The target is an HMA domain-containing protein from Pseudomonadota, possibly a single domain of it: MYEFSIQNMTCGHCAGTVEKAIKATDPTALAKVDLPTRTAKVETTVDPATIAAAIENAGYPNSFKSL

The starting design is an 81-residue minibinder: SRLRRIARMIRELRPLVPKQFIGNHNAALELVEEAAPDAEIDEALSWLRMFVREEANRNPPLAARLREVAERISDILRVLR

The two are predicted to dock like this:
Amino acid sequence: MYEFSIQNMTCGHCAGTVEKAIKATDPTALAKVDLPTRTAKVETTVDPATIAAAIENAGYPNSFKSL
Amino acid sequence: SRLRRIARMIRELRPLVPKQFIGNHNAALELVEEAAPDAEIDEALSWLRMFVREEANRNPPLAARLREVAERISDILRVLR
């Protein structure tokens, strides 16, 4: 499981865009987005760097850590 | 129409928007194109303007350009409100 810290994810539309980017990268991933902290917890077997790149390509600078 | 004018104004900002705020720019435009409630469009534009203003304070070489972007967002908000 990974926690992504996602810059500038300020609204539900932004969170929806991030969720879609995660699911497009790994359709089997489980993602829980938390707007107040601007984080997403992601359970995935895909390399988290690939997910980070997808979120960045959606327009949201981000970083991740293993949980 | 008012929303079409706003969408055009947002699209014209794109070349001036710093890379780290492209998600916020695109969110504002998408909300207008979907005819979302004015309050949601206002919120998205207000966040973008705040981020651009904060970057202008941190980034003296770009400050004049970034303050221009913020003023254009204020113009868009005036049309919306």

The site takes in the target's loop residues Asn8, Thr10 and Cys11, the adjoining helix that carries Gly12, His13 and Cys14, and a second loop around Gly59 and Tyr60. The binder meets it with a loop and its second and third helices. All structures and outcomes described here are computed, not measured. Residues below belong to the binder unless marked as the target's.

Problem: What does the first trial, Trp47Gly, do to the starting design?

Solution: The modelled interaction gets weaker. Trp47, in helix 3, rests against target Thr10, and without it the binder cannot be placed reliably. In this sequence the large ring probably supplies needed packing, and it stays for now.

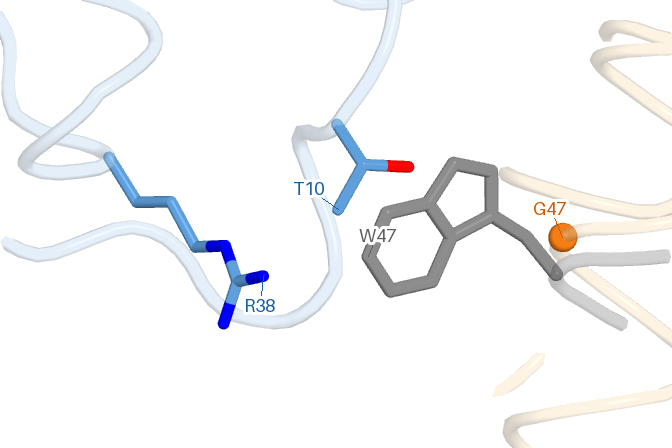
Trp47Gly beside target Thr10 and Arg38, with the old side chain gray, the new one orange and target residues blue. In every panel, a dashed line is a polar contact in that particular model; some don't hold up in repeat predictions, and the text doesn't count them.

Problem: How does Ala27Val fare in helix 2?

Solution: It is predicted to be deleterious. Ala27 lightly brushes target His13, Cys14 and Tyr60, while the valine variant has no dependable binding geometry. A branched side chain may be too bulky where the helix passes so close to the target.

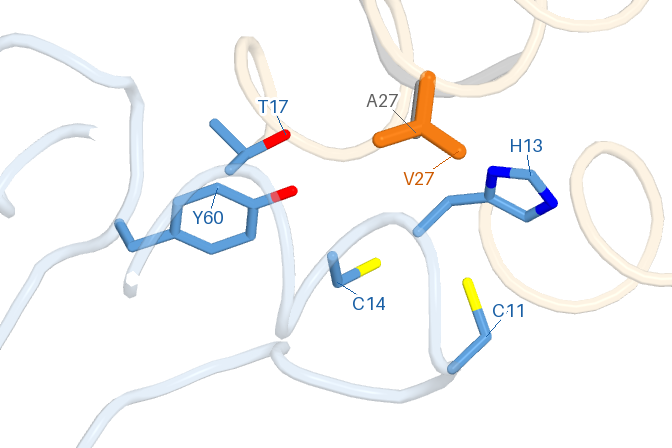
Ala27Val with target His13, Cys14 and Tyr60.

Problem: What follows from Ile22Met, also in helix 2?

Solution: The variant outperforms the start in silico and becomes the best design so far. Both side chains only graze target Gly59, so the contacts do not explain the gain.

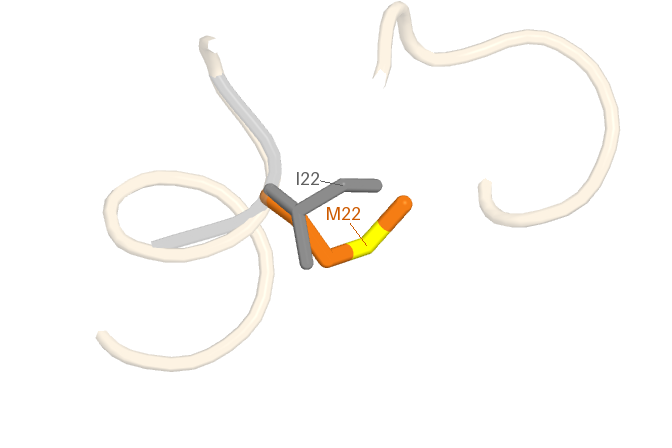
Ile22Met, with no target residue near enough to be drawn.

Problem: With Met22 in place, what is the effect of Leu48Phe?

Solution: The modelled interaction gets much weaker. Leu48, in helix 3, has no consistent contact with the target, yet replacing it leaves the complex uncertain. The effect may be indirect, with the ring crowding a helix that already carries Trp47 and Phe51.

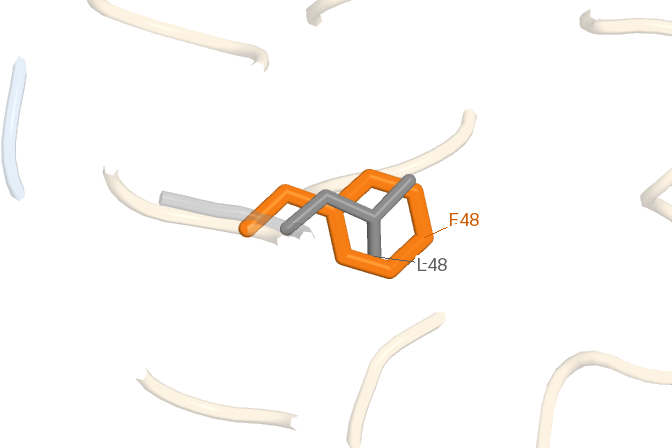
Leu48Phe, with no target residue within drawing range.

Problem: How does Gln20Trp + Gly23Ser + Ala27Met compare with the best design so far?

Solution: It is predicted to be highly damaging, and no convincing complex forms. Before the changes, the backbone of loop residue Gln20 hydrogen-bonds to target Asn8, and that of Gly23 in helix 2 bonds to target Gly59 and Tyr60. Larger side chains at 23 and 27 could push this helix away, though the trial cannot separate the three changes.

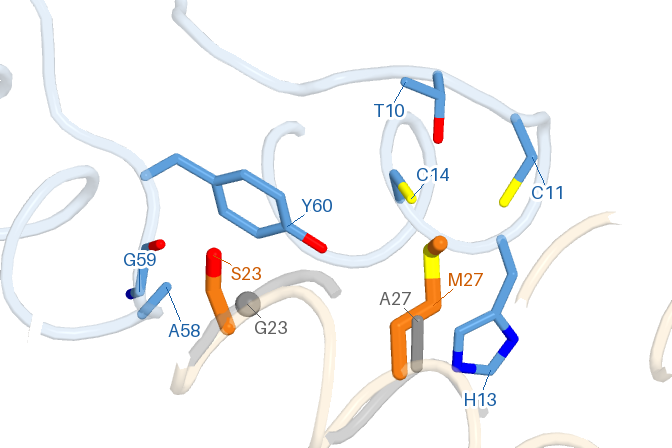
Ala27Met and Gly23Ser laid onto the earlier design's pose, near target His13, Cys14, Gly59 and Tyr60.

Problem: What happens with Phe21Arg + Asn24Pro + Trp47Gly?

Solution: This set is expected to enhance affinity greatly, and all three changes are carried forward. In the loop, Arg21 hydrogen-bonds to target Gln7, where Phe21 had only skimmed target Asn8. In helix 2, Pro24 packs against target Asn8, replacing the hydrogen bond from Asn24 to that residue's backbone. Gly47 keeps just a trace of the tryptophan's contact with target Thr10.

Elsewhere, Ala27 settles against target His13, and Glu43 packs against target Cys11 and bonds to the backbone of target Gly12. Gln20 loses its bond to target Asn8, and Phe51 its packing on target Thr10. Proline may stiffen the beginning of helix 2 while glycine lets helix 3 shift, but no single change can take the credit. Trp47Gly underperforms on its own, so its effect may depend on its partners.

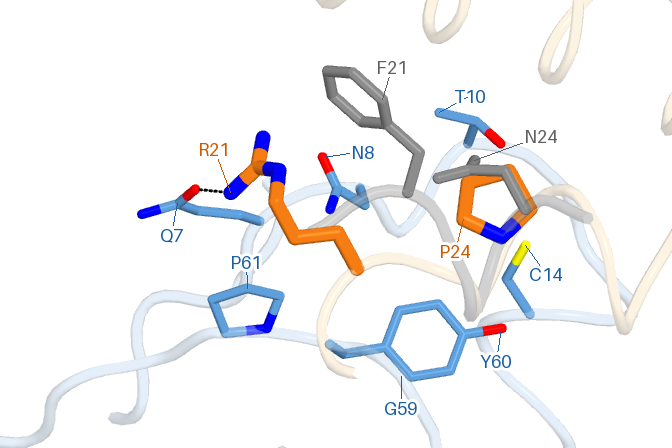
Asn24Pro and Phe21Arg with target Gln7, Asn8 and Tyr60.

Problem: Where does Arg21Phe + Leu48Phe + Phe51Val take this design?

Solution: The combination is predicted to be beneficial and gives the new best design so far. The restored Phe21 trades the bond to target Gln7 for packing on target Asn8, and Gln20 regains its backbone bond there. In helix 3, Val51 lies against target Asn8 as Phe51 did, and position 48 stays at the fringe of target Thr10.

The gain comes although Ala27 no longer packs on target His13, nor Met50 on target Thr10, and Glu43 loses its bond to target Gly12. Smaller residues at 47 and 51 may now leave room for the Phe48 ring.

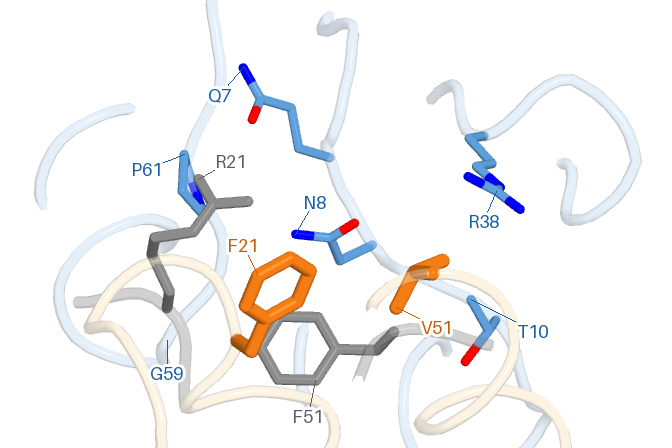
Arg21Phe and Phe51Val with target Gln7, Asn8 and Thr10.

Problem: What does Ala27His + Gly47Phe + Val51Lys do?

Solution: It underperforms badly in silico, with no trustworthy placement on the target. Ala27 and Gly47 sit just within reach of target Cys14 and Thr10 respectively, so rings may not fit. Lysine also brings a charge to the spot where valine meets target Asn8. Any of these could be responsible.

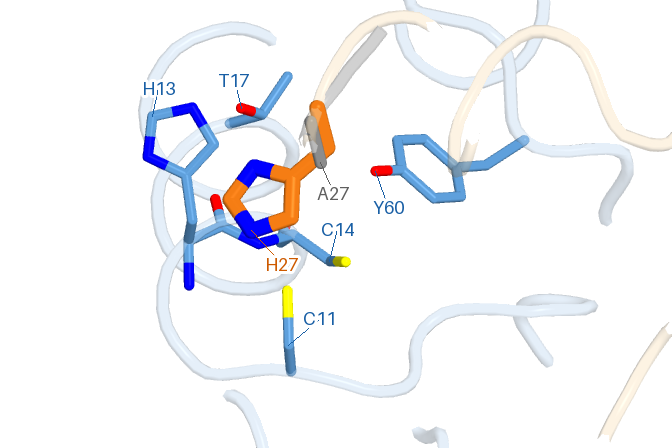
Ala27His laid onto the earlier design's pose, among target Cys11, His13, Cys14 and Tyr60.

Problem: How does helix 3 respond to Glu43Asp + Phe48Leu + Val51Ile?

Solution: The modelled interaction gets weaker. The shorter Asp43 only grazes target Cys11 and Gly12, whereas Glu43 packs against that cysteine. Leu48, like Phe48, hardly reaches target Thr10. Ile51 keeps target Asn8 and adds target Thr10, while Pro24 gains packing on target Tyr60 and Ala27 on target His13. Losing the reach of Glu43 or the bulk of Phe48 may outweigh these additions.

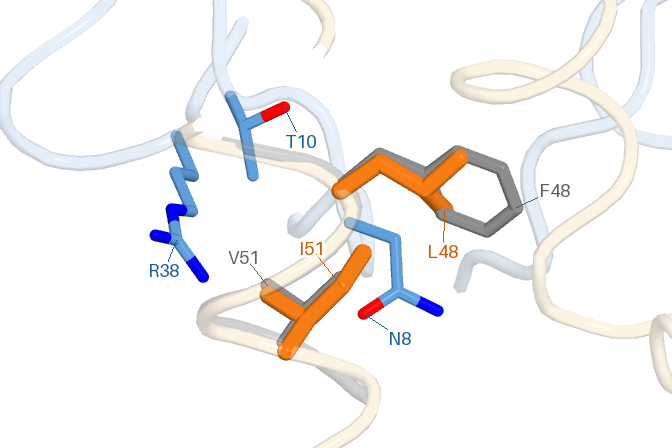
Val51Ile and Phe48Leu with target Asn8, Thr10 and Arg38.

Problem: What comes of Glu30Gln + Glu43Ala + Met50Glu?

Solution: These changes are expected to reduce affinity. Gln30, in helix 2, preserves the hydrogen bond to target His13, but Ala43 loses hold of target Cys11. Met50 lightly touches target Thr10 and Arg38, and Glu50 keeps only the arginine. New packing of Ala27 on target His13 and Val51 on target Thr10 does not compensate. Shortening residue 43 is again a plausible cause, though it is not isolated.

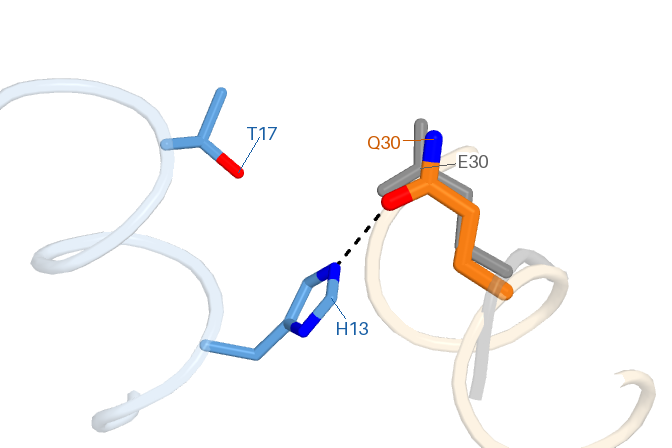
Glu30Gln with target His13 and Thr17.

Problem: What is the result of Phe21Val + Leu31Arg + Gly47Leu?

Solution: The trio is predicted to be strongly deleterious, and the binder finds no clear position. Phe21 had packed against target Asn8, and Leu31 in helix 2 against target His13. Shrinking the first, charging the second and adding bulk beside target Thr10 could each disturb the fit.

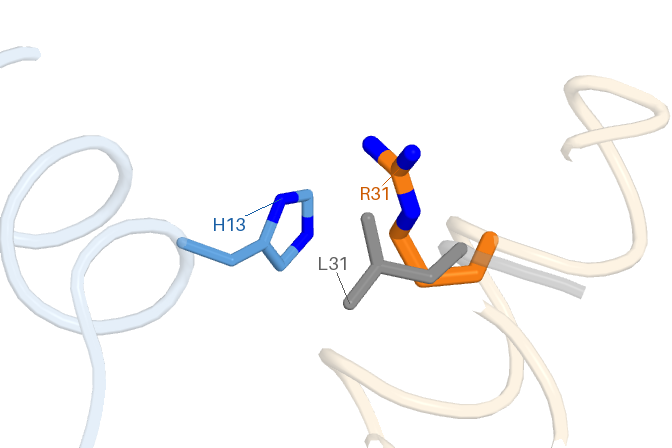
Leu31Arg next to target His13.

Problem: How does Ala27Leu + Glu30Asp + Glu54Arg perform?

Solution: The modelled interaction becomes far weaker, and its geometry is unresolved. Leucine enlarges the closely placed residue 27, and aspartate may be too short to keep Glu30's bond to target His13. In helix 3, Glu54 lies at the edge of target Arg38, which an arginine could repel. Their separate effects are unknown.

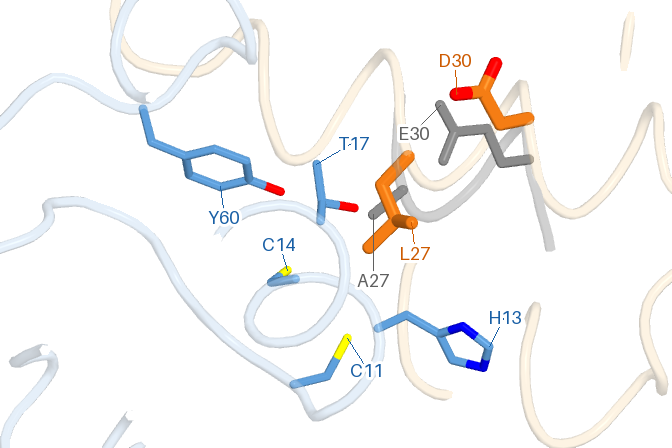
Ala27Leu and Glu30Asp with target His13, Cys14, Thr17 and Tyr60.

Problem: What does Ala44Asp do by itself?

Solution: It is expected to reduce affinity sharply. Ala44, in helix 3, scarcely reaches target Cys11, whereas Asp44 packs against it. Closer contact need not help: a carboxylate pressed against cysteine probably gives up water without finding a good polar partner.

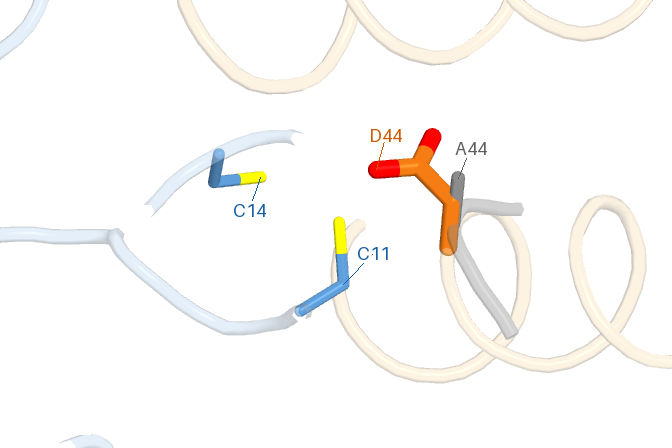
Ala44Asp with target Cys11 and Cys14.

Problem: What happens when helix 3 carries Glu43Arg + Gly47Arg + Val51Lys?

Solution: The variant underperforms by a wide margin in silico and yields no credible bound arrangement. The replaced residues face target Cys11, Thr10 and Asn8 in turn. These small, largely uncharged partners probably offer little to long, positive side chains, which may also repel one another.

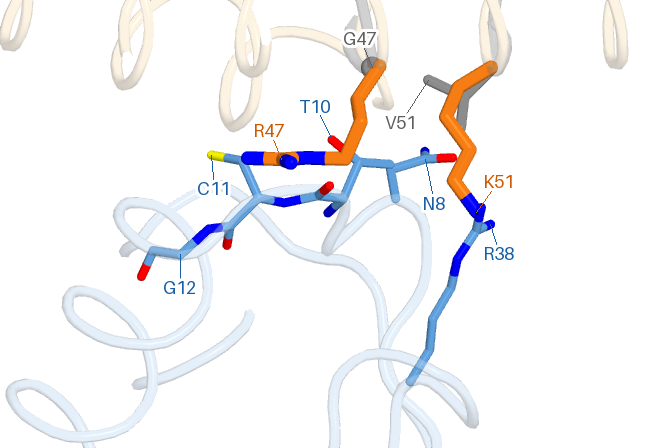
Val51Lys and Gly47Arg laid onto the earlier design's pose, near target Asn8, Thr10, Cys11 and Arg38.

Problem: How does Gly23Gln + Pro24Ser + Val51His turn out?

Solution: It is predicted to be severely damaging, leaving the binding mode in doubt. Pro24 and Val51, which both pack against target Asn8, become polar. Glutamine also adds a side chain where Gly23 bonds to target Gly59 and Tyr60, so either lost packing or crowding could contribute.

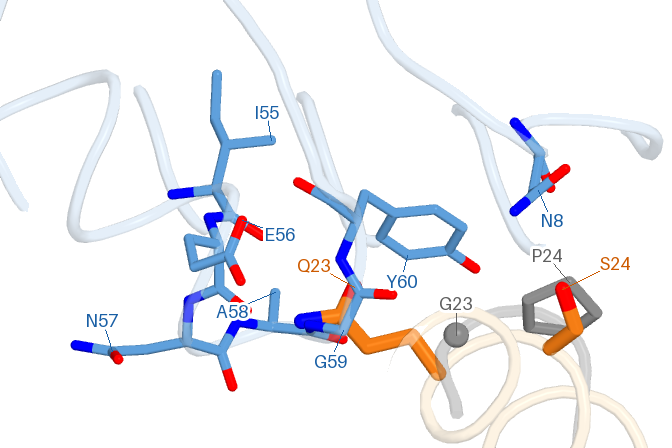
Gly23Gln and Pro24Ser laid onto the earlier design's pose, near target Asn8, Ala58, Gly59 and Tyr60.

Problem: What is the effect of Gly23Phe alone?

Solution: The modelled interaction gets much weaker, and no reliable complex emerges. Having no side chain, glycine can bring its backbone close enough to bond with target Gly59 and Tyr60. A ring probably blocks that approach, a reading that also fits the trials containing Ser23 and Gln23.

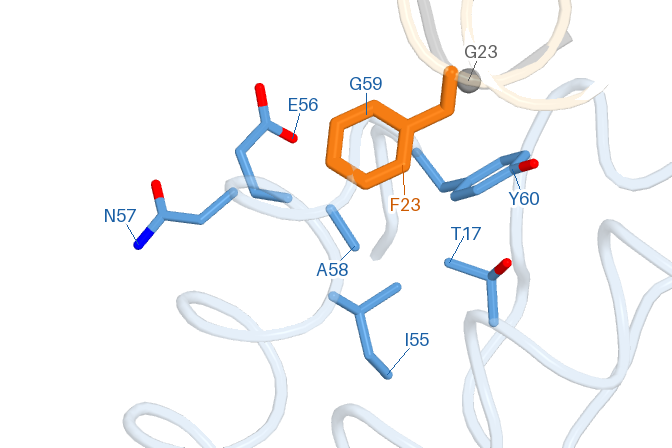
Gly23Phe with target Thr17, Ala58, Gly59 and Tyr60.

The best design overall comes from the seventh trial and far outperforms the start in silico. It carries Ile22Met + Asn24Pro + Trp47Gly + Leu48Phe + Phe51Val, and its interface is predicted with confidence.

Its sequence is: SRLRRIARMIRELRPLVPKQFMGPHNAALELVEEAAPDAEIDEALSGFRMVVREEANRNPPLAARLREVAERISDILRVLR

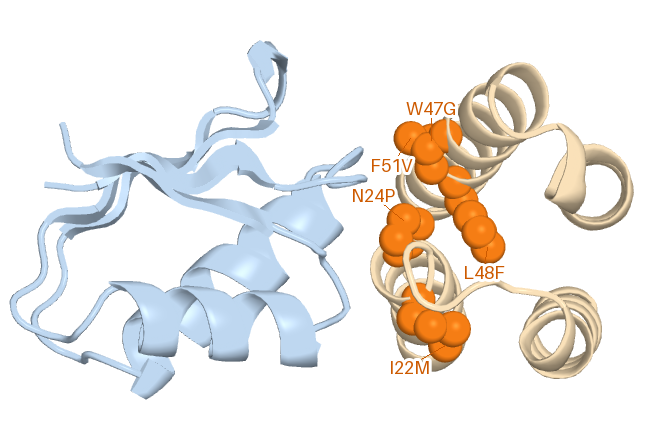
The whole final complex, with the target pale blue, the binder pale orange and the side chains that differ from the start as orange spheres.

Against this target, the predictions favor a close approach by helix 2, with glycine at 23 for backbone bonds to target Gly59 and Tyr60 and a small alanine at 27. Around target Asn8, they favor a backbone bond from Gln20 and nonpolar packing from Phe21, Pro24 and Val51. Target His13 pairs with a hydrogen-bonding side chain of glutamate's length at 30 and a hydrophobic leucine at 31, while Glu43 has the reach to meet target Cys11. Met22 helps for reasons the contacts do not show, and Gly47 and Phe48 are favored only in combination with other changes.

The clearest things to avoid, since single changes isolate them, are added bulk at 23 or 27 and aspartate at 44. With less certainty, the predictions also argue against shortening residue 43 and against placing positive charges at 31, 43, 47 or 51.